# An antibody Fv against a YcfA-like protein

The target is a YcfA-like protein from Hyphomicrobiales: MATKRDRFISELRAEAEARNLPFRVAYGRGKGGHAMVYVGDRLTTLPSREIDPKTGRKIKKQLGLG

The starting antibody, numbered sequentially along each chain: VH: EVQLVQSGAEVKKPGESLKISCKGSGYTFTFYVIGWVRQMPGKGLEWMGIIFPEDSETRYSPSFQGQVTISADKSITTAYLQWSSLKASDTAMYYCARALEPTTPAFAYWGQGTLVTVSS VL: DIVMTQTPLSSPVTLGQPASISCRSSQSLAYQDGTIQLSWLQQRPGQPPRLLIYKASTRFSGVPDRFSGSGAGTDFTLKISRVEAEDVGVYYCMQTVQLPFTFGGGTKVEIK

Backbone model:
Amino acid sequence: MATKRDRFISELRAEAEARNLPFRVAYGRGKGGHAMVYVGDRLTTLPSREIDPKTGRKIKKQLGLG
Amino acid sequence: EVQLVQSGAEVKKPGESLKISCKGSGYTFTFYVIGWVRQMPGKGLEWMGIIFPEDSETRYSPSFQGQVTISADKSITTAYLQWSSLKASDTAMYYCARALEPTTPAFAYWGQGTLVTVSS
Amino acid sequence: DIVMTQTPLSSPVTLGQPASISCRSSQSLAYQDGTIQLSWLQQRPGQPPRLLIYKASTRFSGVPDRFSGSGAGTDFTLKISRVEAEDVGVYYCMQTVQLPFTFGGGTKVEIK
Repeated sequence: MATKRDRFISELRAEAEARNLPFRVAYGRGKGGHAMVYVGDRLTTLPSREIDPKTGRKIKKQLGLG
Repeated sequence: EVQLVQSGAEVKKPGESLKISCKGSGYTFTFYVIGWVRQMPGKGLEWMGIIFPEDSETRYSPSFQGQVTISADKSITTAYLQWSSLKASDTAMYYCARALEPTTPAFAYWGQGTLVTVSS
Repeated sequence: DIVMTQTPLSSPVTLGQPASISCRSSQSLAYQDGTIQLSWLQQRPGQPPRLLIYKASTRFSGVPDRFSGSGAGTDFTLKISRVEAEDVGVYYCMQTVQLPFTFGGGTKVEIK
């Protein structure tokens, strides 16, 4: 079942692909479930929980997508 | 115990090729980014690039793009740094380093270094 | 590229006295979640770099508590509360908030 984070990651991937930017996700091991997202030369972590719209906009800005 | 063991020192002439190695042990090799760092004699540290060993995707510092090749062979848990034609200015110590965790790009584990000397 | 500027270039200190090393970045080093992707490395003479501090203030395993990191935004500090002989070496800050990863120019700590 796709989570809201999984949908957000898919959104980031689509936006990166539209800009011809490399995209990669690395998942943490063990409990906690944080992910690392790379878009072009930029990177940030995503929490395992739902990402509200304000946080999502800040993440996109940090990744050069917003 | 996480270890990165690098190949031994090299003495080369300008124009020769070279491939140096970094063998990881004590961890799952494909989970972690490996980076390469140059230190010219008496100088500071310079980031050369990184490799994701799972699929050999690389990202180079602009200063090193086209100057070296970073690669990996995950079947023997080894990363490589190579030159097709060495210059005297390639004389330096070269380190490999591993990220602390897949989601924490702090470089916690370092190889012992490989001294490369290029002189005519 | 993010430029990392360290001061001082050289820090001669009396054994047992504190040392303080500054690092300034040309851009914020914080991820959205507030974590700061700034590391401090120590390089003793003739040795490879050693991680001391990551995420600006977290000591890596086995690092003595006389080493502490602080800072936010673009200004960061490494402190050694009481310098010991084994602390001689060059200290580097390093950002890992964006590629290419970049280092400061280094600060040499030596006993005077």

All structures and outcomes here come from computation, not from experiment.

## The target's strands and R29 loop

Round 1 tries heavy-chain F52I + light-chain L99T. F52 rests against target R24 and Y38, while L99 meets target D41 and shares a backbone hydrogen bond with it. Predicted binding is impaired, so the start remains the running best. No reliable pose emerges to explain why.

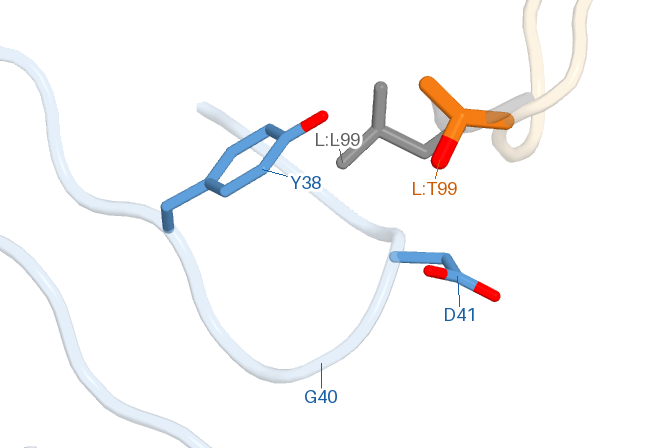
Light-chain L99T beside target Y38, G40 and D41, with the old side chain gray, the new one orange and target residues blue. Here and below, any dashes link polar atoms that lie close in one sampled model; only those that persist from model to model count as bonds in the text.

Round 2 pairs heavy-chain F31M + light-chain A30I. F31 lies against target R29, and A30's backbone hydrogen-bonds to target Q62. The pair is predicted to disfavor binding. Its placement is uncertain, and either mutation could be responsible.

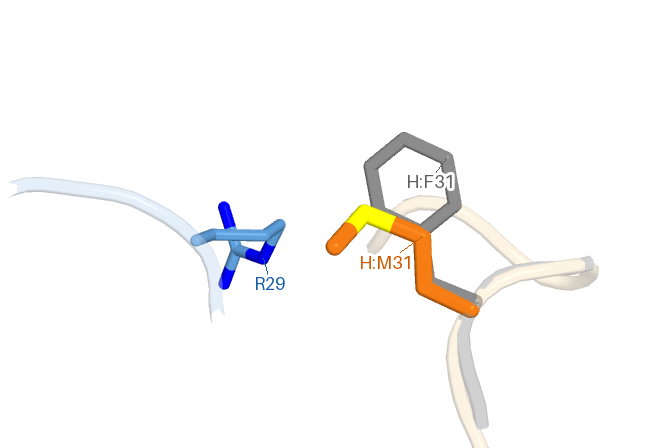
Heavy-chain F31M near target R29, overlaid on the earlier pose.

Round 3 makes light-chain Y31D + L99R, replacing a ring that covers target M36, L43, T44 and T45, and the leucine beside target D41. Once both are introduced, the modelled interaction weakens. There is no dependable pose, but burying two new charges may be costly.

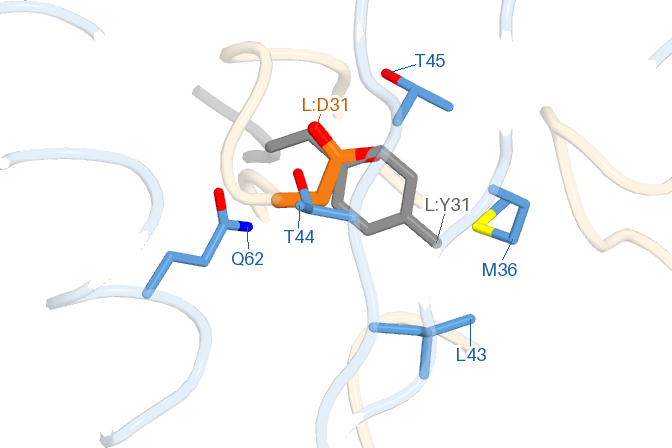
Light-chain Y31D near target M36 and L43–T45, overlaid on the earlier pose.

Round 4 tries heavy-chain P105I + light-chain Y31N, changing that same tyrosine and a proline resting on target M36. The prediction is favorable, and this becomes the running best. I105 only grazes target M36, Y38 and L43, while N31 meets target T44 and hydrogen-bonds to target Q62. A smaller, uncharged residue may suit light-chain position 31, though I105 could also contribute.

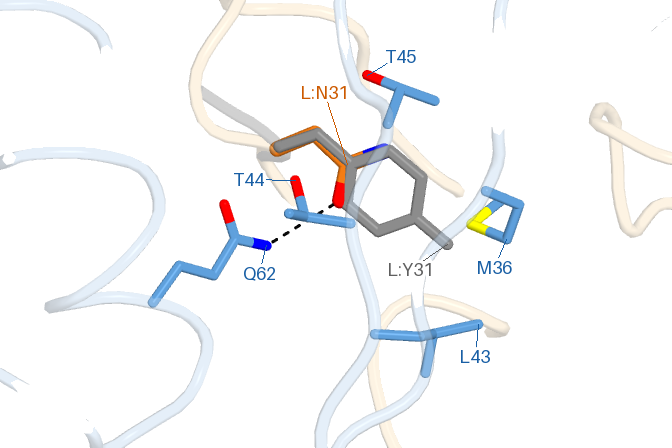
Light-chain Y31N among target M36, T44 and Q62.

## Around target L43, R24 and R29

Round 5 makes light-chain T96I + Q98E. Both original residues brush target L43, and Q98 also skims target D41 and R42. In prediction, the variant falls far below the running best. No clear pose results, though glutamate near target D41 could bring charge repulsion.

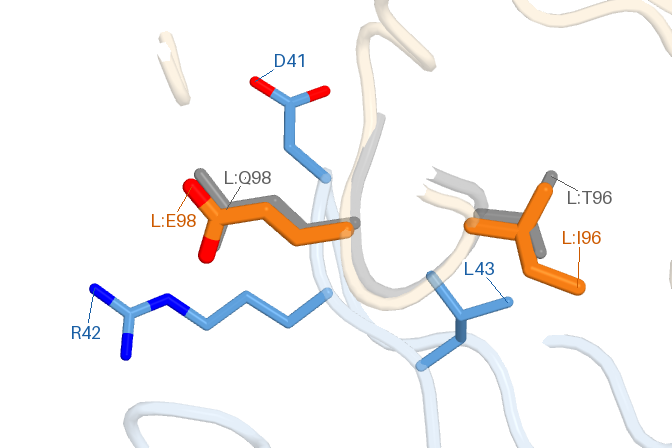
Light-chain T96I + Q98E beside target D41, R42 and L43.

Round 6 combines heavy-chain F52W + light-chain V97S. F52 sits on target R24 and Y38, and V97 grazes target L43 and Q62. Computed binding is improved, and both mutations carry forward. W52 keeps the same partners, S97 still brushes target L43, and light-chain N31 loses its hydrogen bond to target Q62. The contacts don't explain the gain, although tryptophan's broader ring may cover the arginine and tyrosine better.

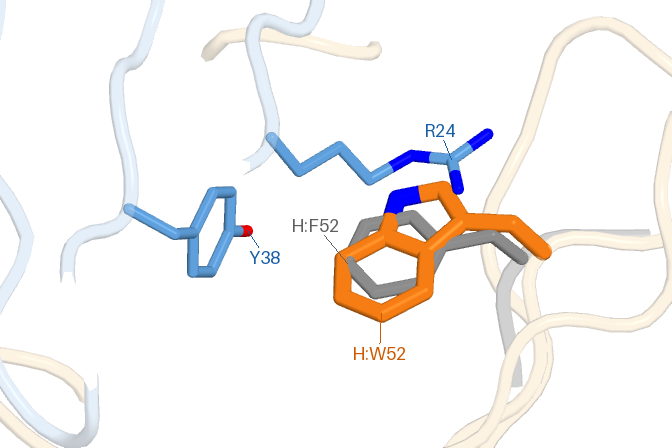
Heavy-chain F52W beside target R24 and Y38.

Round 7 tries heavy-chain F31L + Y32W. F31 leans on target R29, which Y32 now only skims. The mutations are expected to disfavor binding. W32 settles against target R29 and light-chain N31 gains contact with target T45, but L31 hardly reaches the arginine. Aromatic faces pair well with arginine's flat, charged tip, so losing F31 may outweigh the gains.

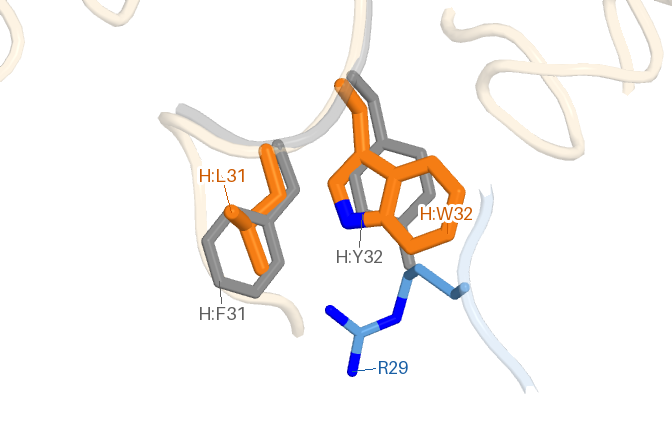
Heavy-chain F31L + Y32W around target R29.

Round 8 makes heavy-chain R59F + light-chain S97V. R59 lightly contacts target P22, F23, R24 and G40, as S97 does target L43. With these in place, the predicted interaction weakens sharply. No trustworthy pose emerges, and such faint original contacts don't explain so large a loss.

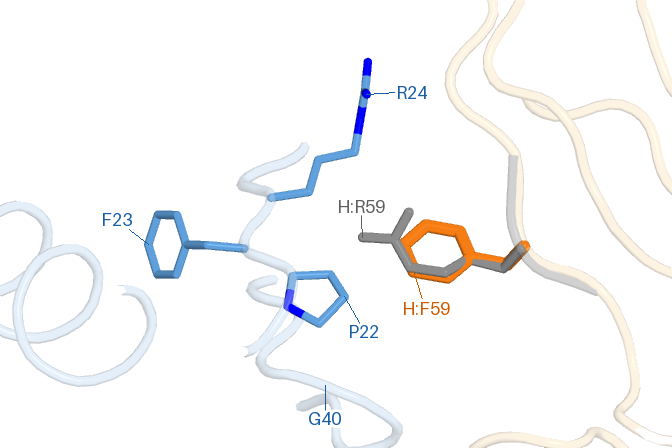
Heavy-chain R59F near target P22–R24 and G40, overlaid on the earlier pose.

## The face formed by target M36 and Y38

Round 9 pairs heavy-chain V33F + light-chain N31L. V33 has no consistent target contact, and N31 now only brushes target M36, L43, T44, T45 and Q62. The computed effect is favorable, making this the running best. L31 nestles against target M36 and T44, and F33 grazes target Y38. Heavy-chain I105 also closes onto target M36, and light-chain D33 onto target T45. Leucine plausibly suits the greasy methionine better than asparagine does, but the two mutations' effects can't be separated.

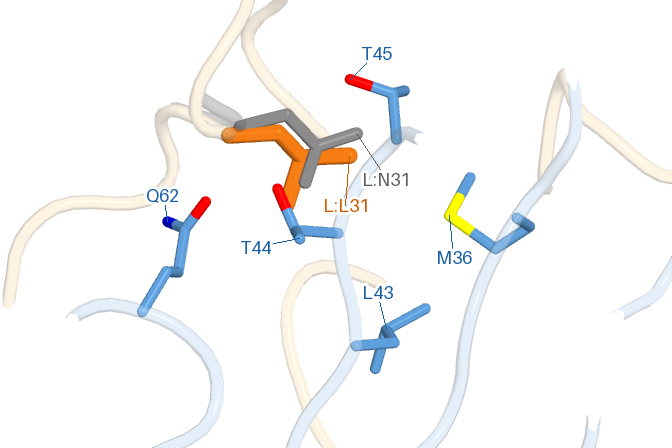
Light-chain N31L among target M36, T44 and T45.

Round 10 tries heavy-chain W52F + light-chain Q98H. W52 covers target R24 and Y38, and Q98 skims target D41 to L43. The variant's predicted binding greatly underperforms the running best. Its pose is unresolved, but the result fits a preference for tryptophan, with histidine possibly adding to the cost.

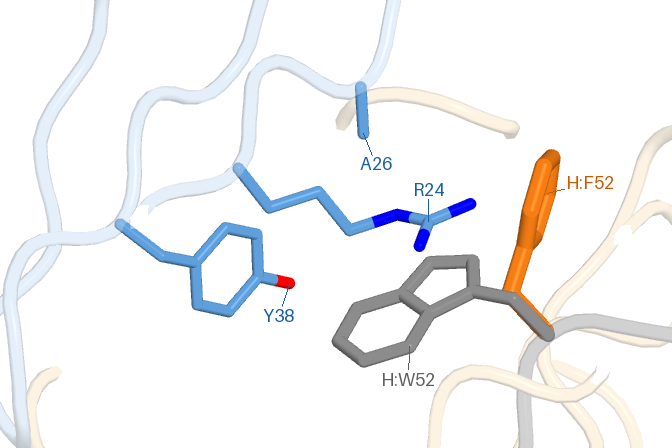
Heavy-chain W52F near target R24, A26 and Y38, overlaid on the earlier pose.

## The target's helix and arginines

Round 11 makes heavy-chain F31D + light-chain Q32A. F31 rests on target R29. Q32 lies against target T44 and helix residues K58 and I59, hydrogen-bonding to target T45 through its side chain and to target T44 and Q62 through its backbone. Modelled binding is impaired.

D31 finds no steady partner. A32 keeps the helix contacts and adds a backbone bond to target K58, but loses the bonds to target T45. Heavy-chain P102 also slips off target R29, and light-chain A30 loses its bond to target Q62. The cost probably comes from both sites.

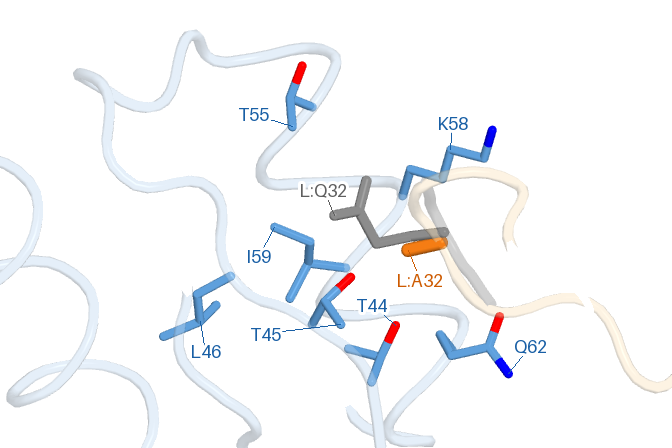
Light-chain Q32A among target T44, T45, K58, I59 and Q62.

Round 12 combines heavy-chain P102L + light-chain S97H. P102 fits against target Y27, G28 and R29, while S97 brushes target L43. The combination is predicted to strongly disfavor binding. No reliable pose is available, but proline's rigidity may help shape its loop, or histidine may crowd its surroundings.

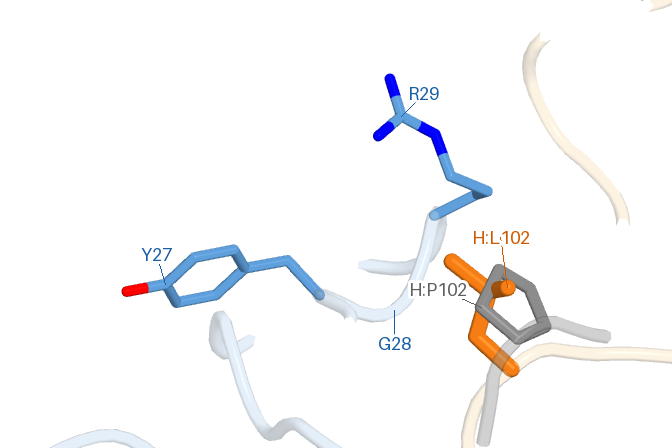
Heavy-chain P102L near target Y27–R29, overlaid on the earlier pose.

Round 13 tries heavy-chain W52L + E57Q. W52 spans target R24 and Y38, and E57 forms a salt bridge with that arginine. Once both change, the computed interaction weakens greatly. L52 still meets target R24 but loses target Y38, and Q57 replaces the salt bridge with a hydrogen bond. Heavy-chain F31 and I105 lose their packing against target R29 and M36, respectively. This patch seems to prefer a broad ring alongside negative charge.

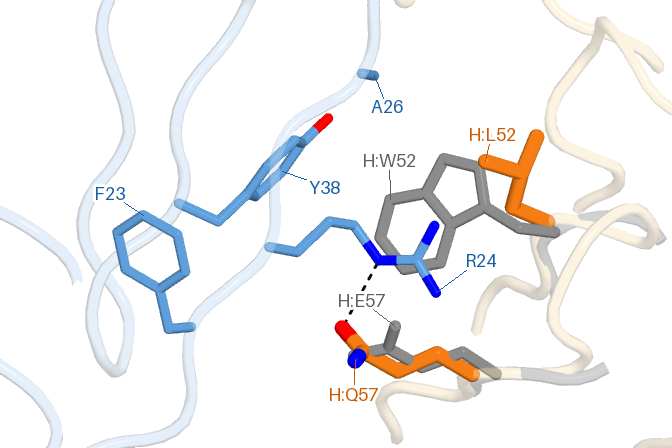
Heavy-chain W52L + E57Q beside target R24 and Y38.

Round 14 makes heavy-chain F31D + light-chain Q32S, again replacing the ring on target R29 and the glutamine between the target's strand and helix. The prediction is unfavorable. This time D31 forms a salt bridge with target R29, and S32 hydrogen-bonds to target T44 and T45, but no longer presses against target K58 and I59. The polar bonds apparently don't repay the lost packing.

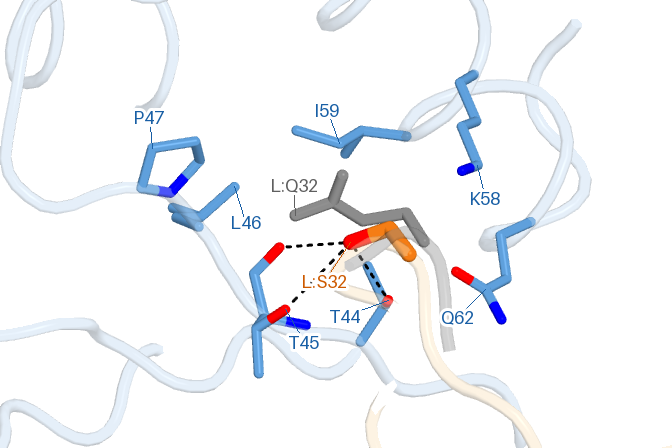
Light-chain Q32S among target T44, T45, K58 and I59.

Round 15 pairs heavy-chain F31L + light-chain T96R. F31 contacts target R29, and T96 grazes target L43. The variant is predicted to trail the running best by a wide margin. Its pose is uncertain, though a bulky charge beside the target's leucine may compound the loss of the ring.

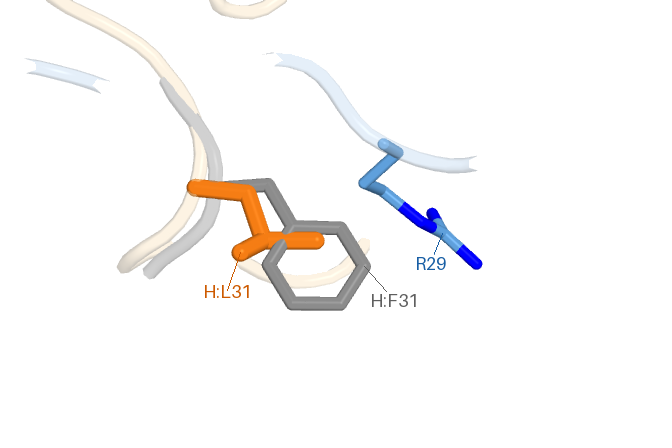
Heavy-chain F31L beside target R29.

Round 16 tries heavy-chain D55T + light-chain L31Y. D55 forms a salt bridge with target R24, and L31 sits on target M36 and T44. Predicted binding is severely impaired. No dependable pose emerges, but threonine cannot keep the salt bridge, and tyrosine may be too bulky here.

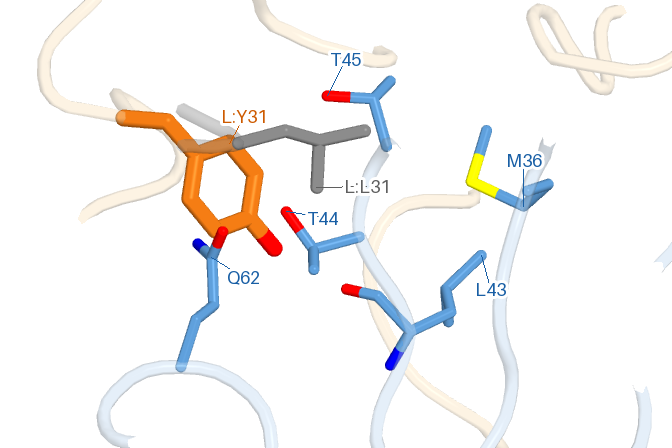
Light-chain L31Y near target M36 and T44, overlaid on the earlier pose.

## The whole interface

The best design overall comes from round 9 and is predicted to bind far better than the start, with moderate confidence in its modelled interface. It carries heavy-chain V33F + F52W + P105I and light-chain Y31L + V97S.

Its sequence is: VH: EVQLVQSGAEVKKPGESLKISCKGSGYTFTFYFIGWVRQMPGKGLEWMGIIWPEDSETRYSPSFQGQVTISADKSITTAYLQWSSLKASDTAMYYCARALEPTTIAFAYWGQGTLVTVSS VL: DIVMTQTPLSSPVTLGQPASISCRSSQSLALQDGTIQLSWLQQRPGQPPRLLIYKASTRFSGVPDRFSGSGAGTDFTLKISRVEAEDVGVYYCMQTSQLPFTFGGGTKVEIK

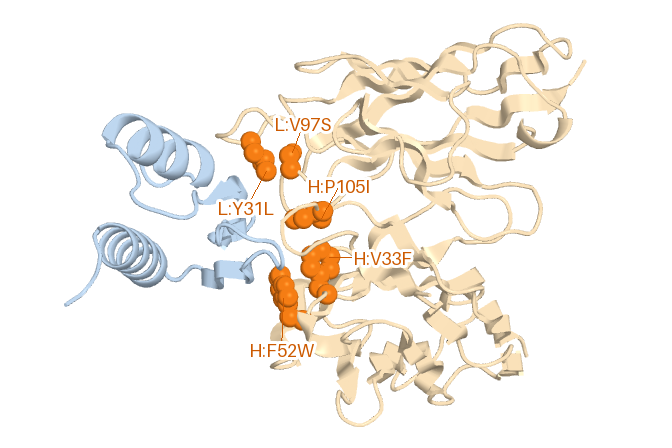
The final complex, with the target pale blue, the binder pale orange and side chains that differ from the start as orange spheres.

Because mutations always come in pairs, preferences at single positions are inferences. On the heavy chain, the predictions favor tryptophan at 52 over target R24 and Y38, with acidic residues at 55 and 57 pairing with that arginine. They also favor heavy-chain F31 and P102 against the target's R29 loop, and heavy-chain T103 and I105 around target M36.

On the light chain, they favor a medium-sized hydrophobic residue at 31 against target M36 and T44, and glutamine at 32 to reach both target T45 and the helix. Light-chain A30, D33 and L99 supply hydrogen bonds to target Q62, T45 and D41, respectively.

The predictions argue against shrinking the heavy-chain aromatics, neutralizing the acids beside target R24, or trading packing for polar bonds. They also discourage larger or charged replacements at light-chain 96 to 98, even though those positions touch the target only lightly.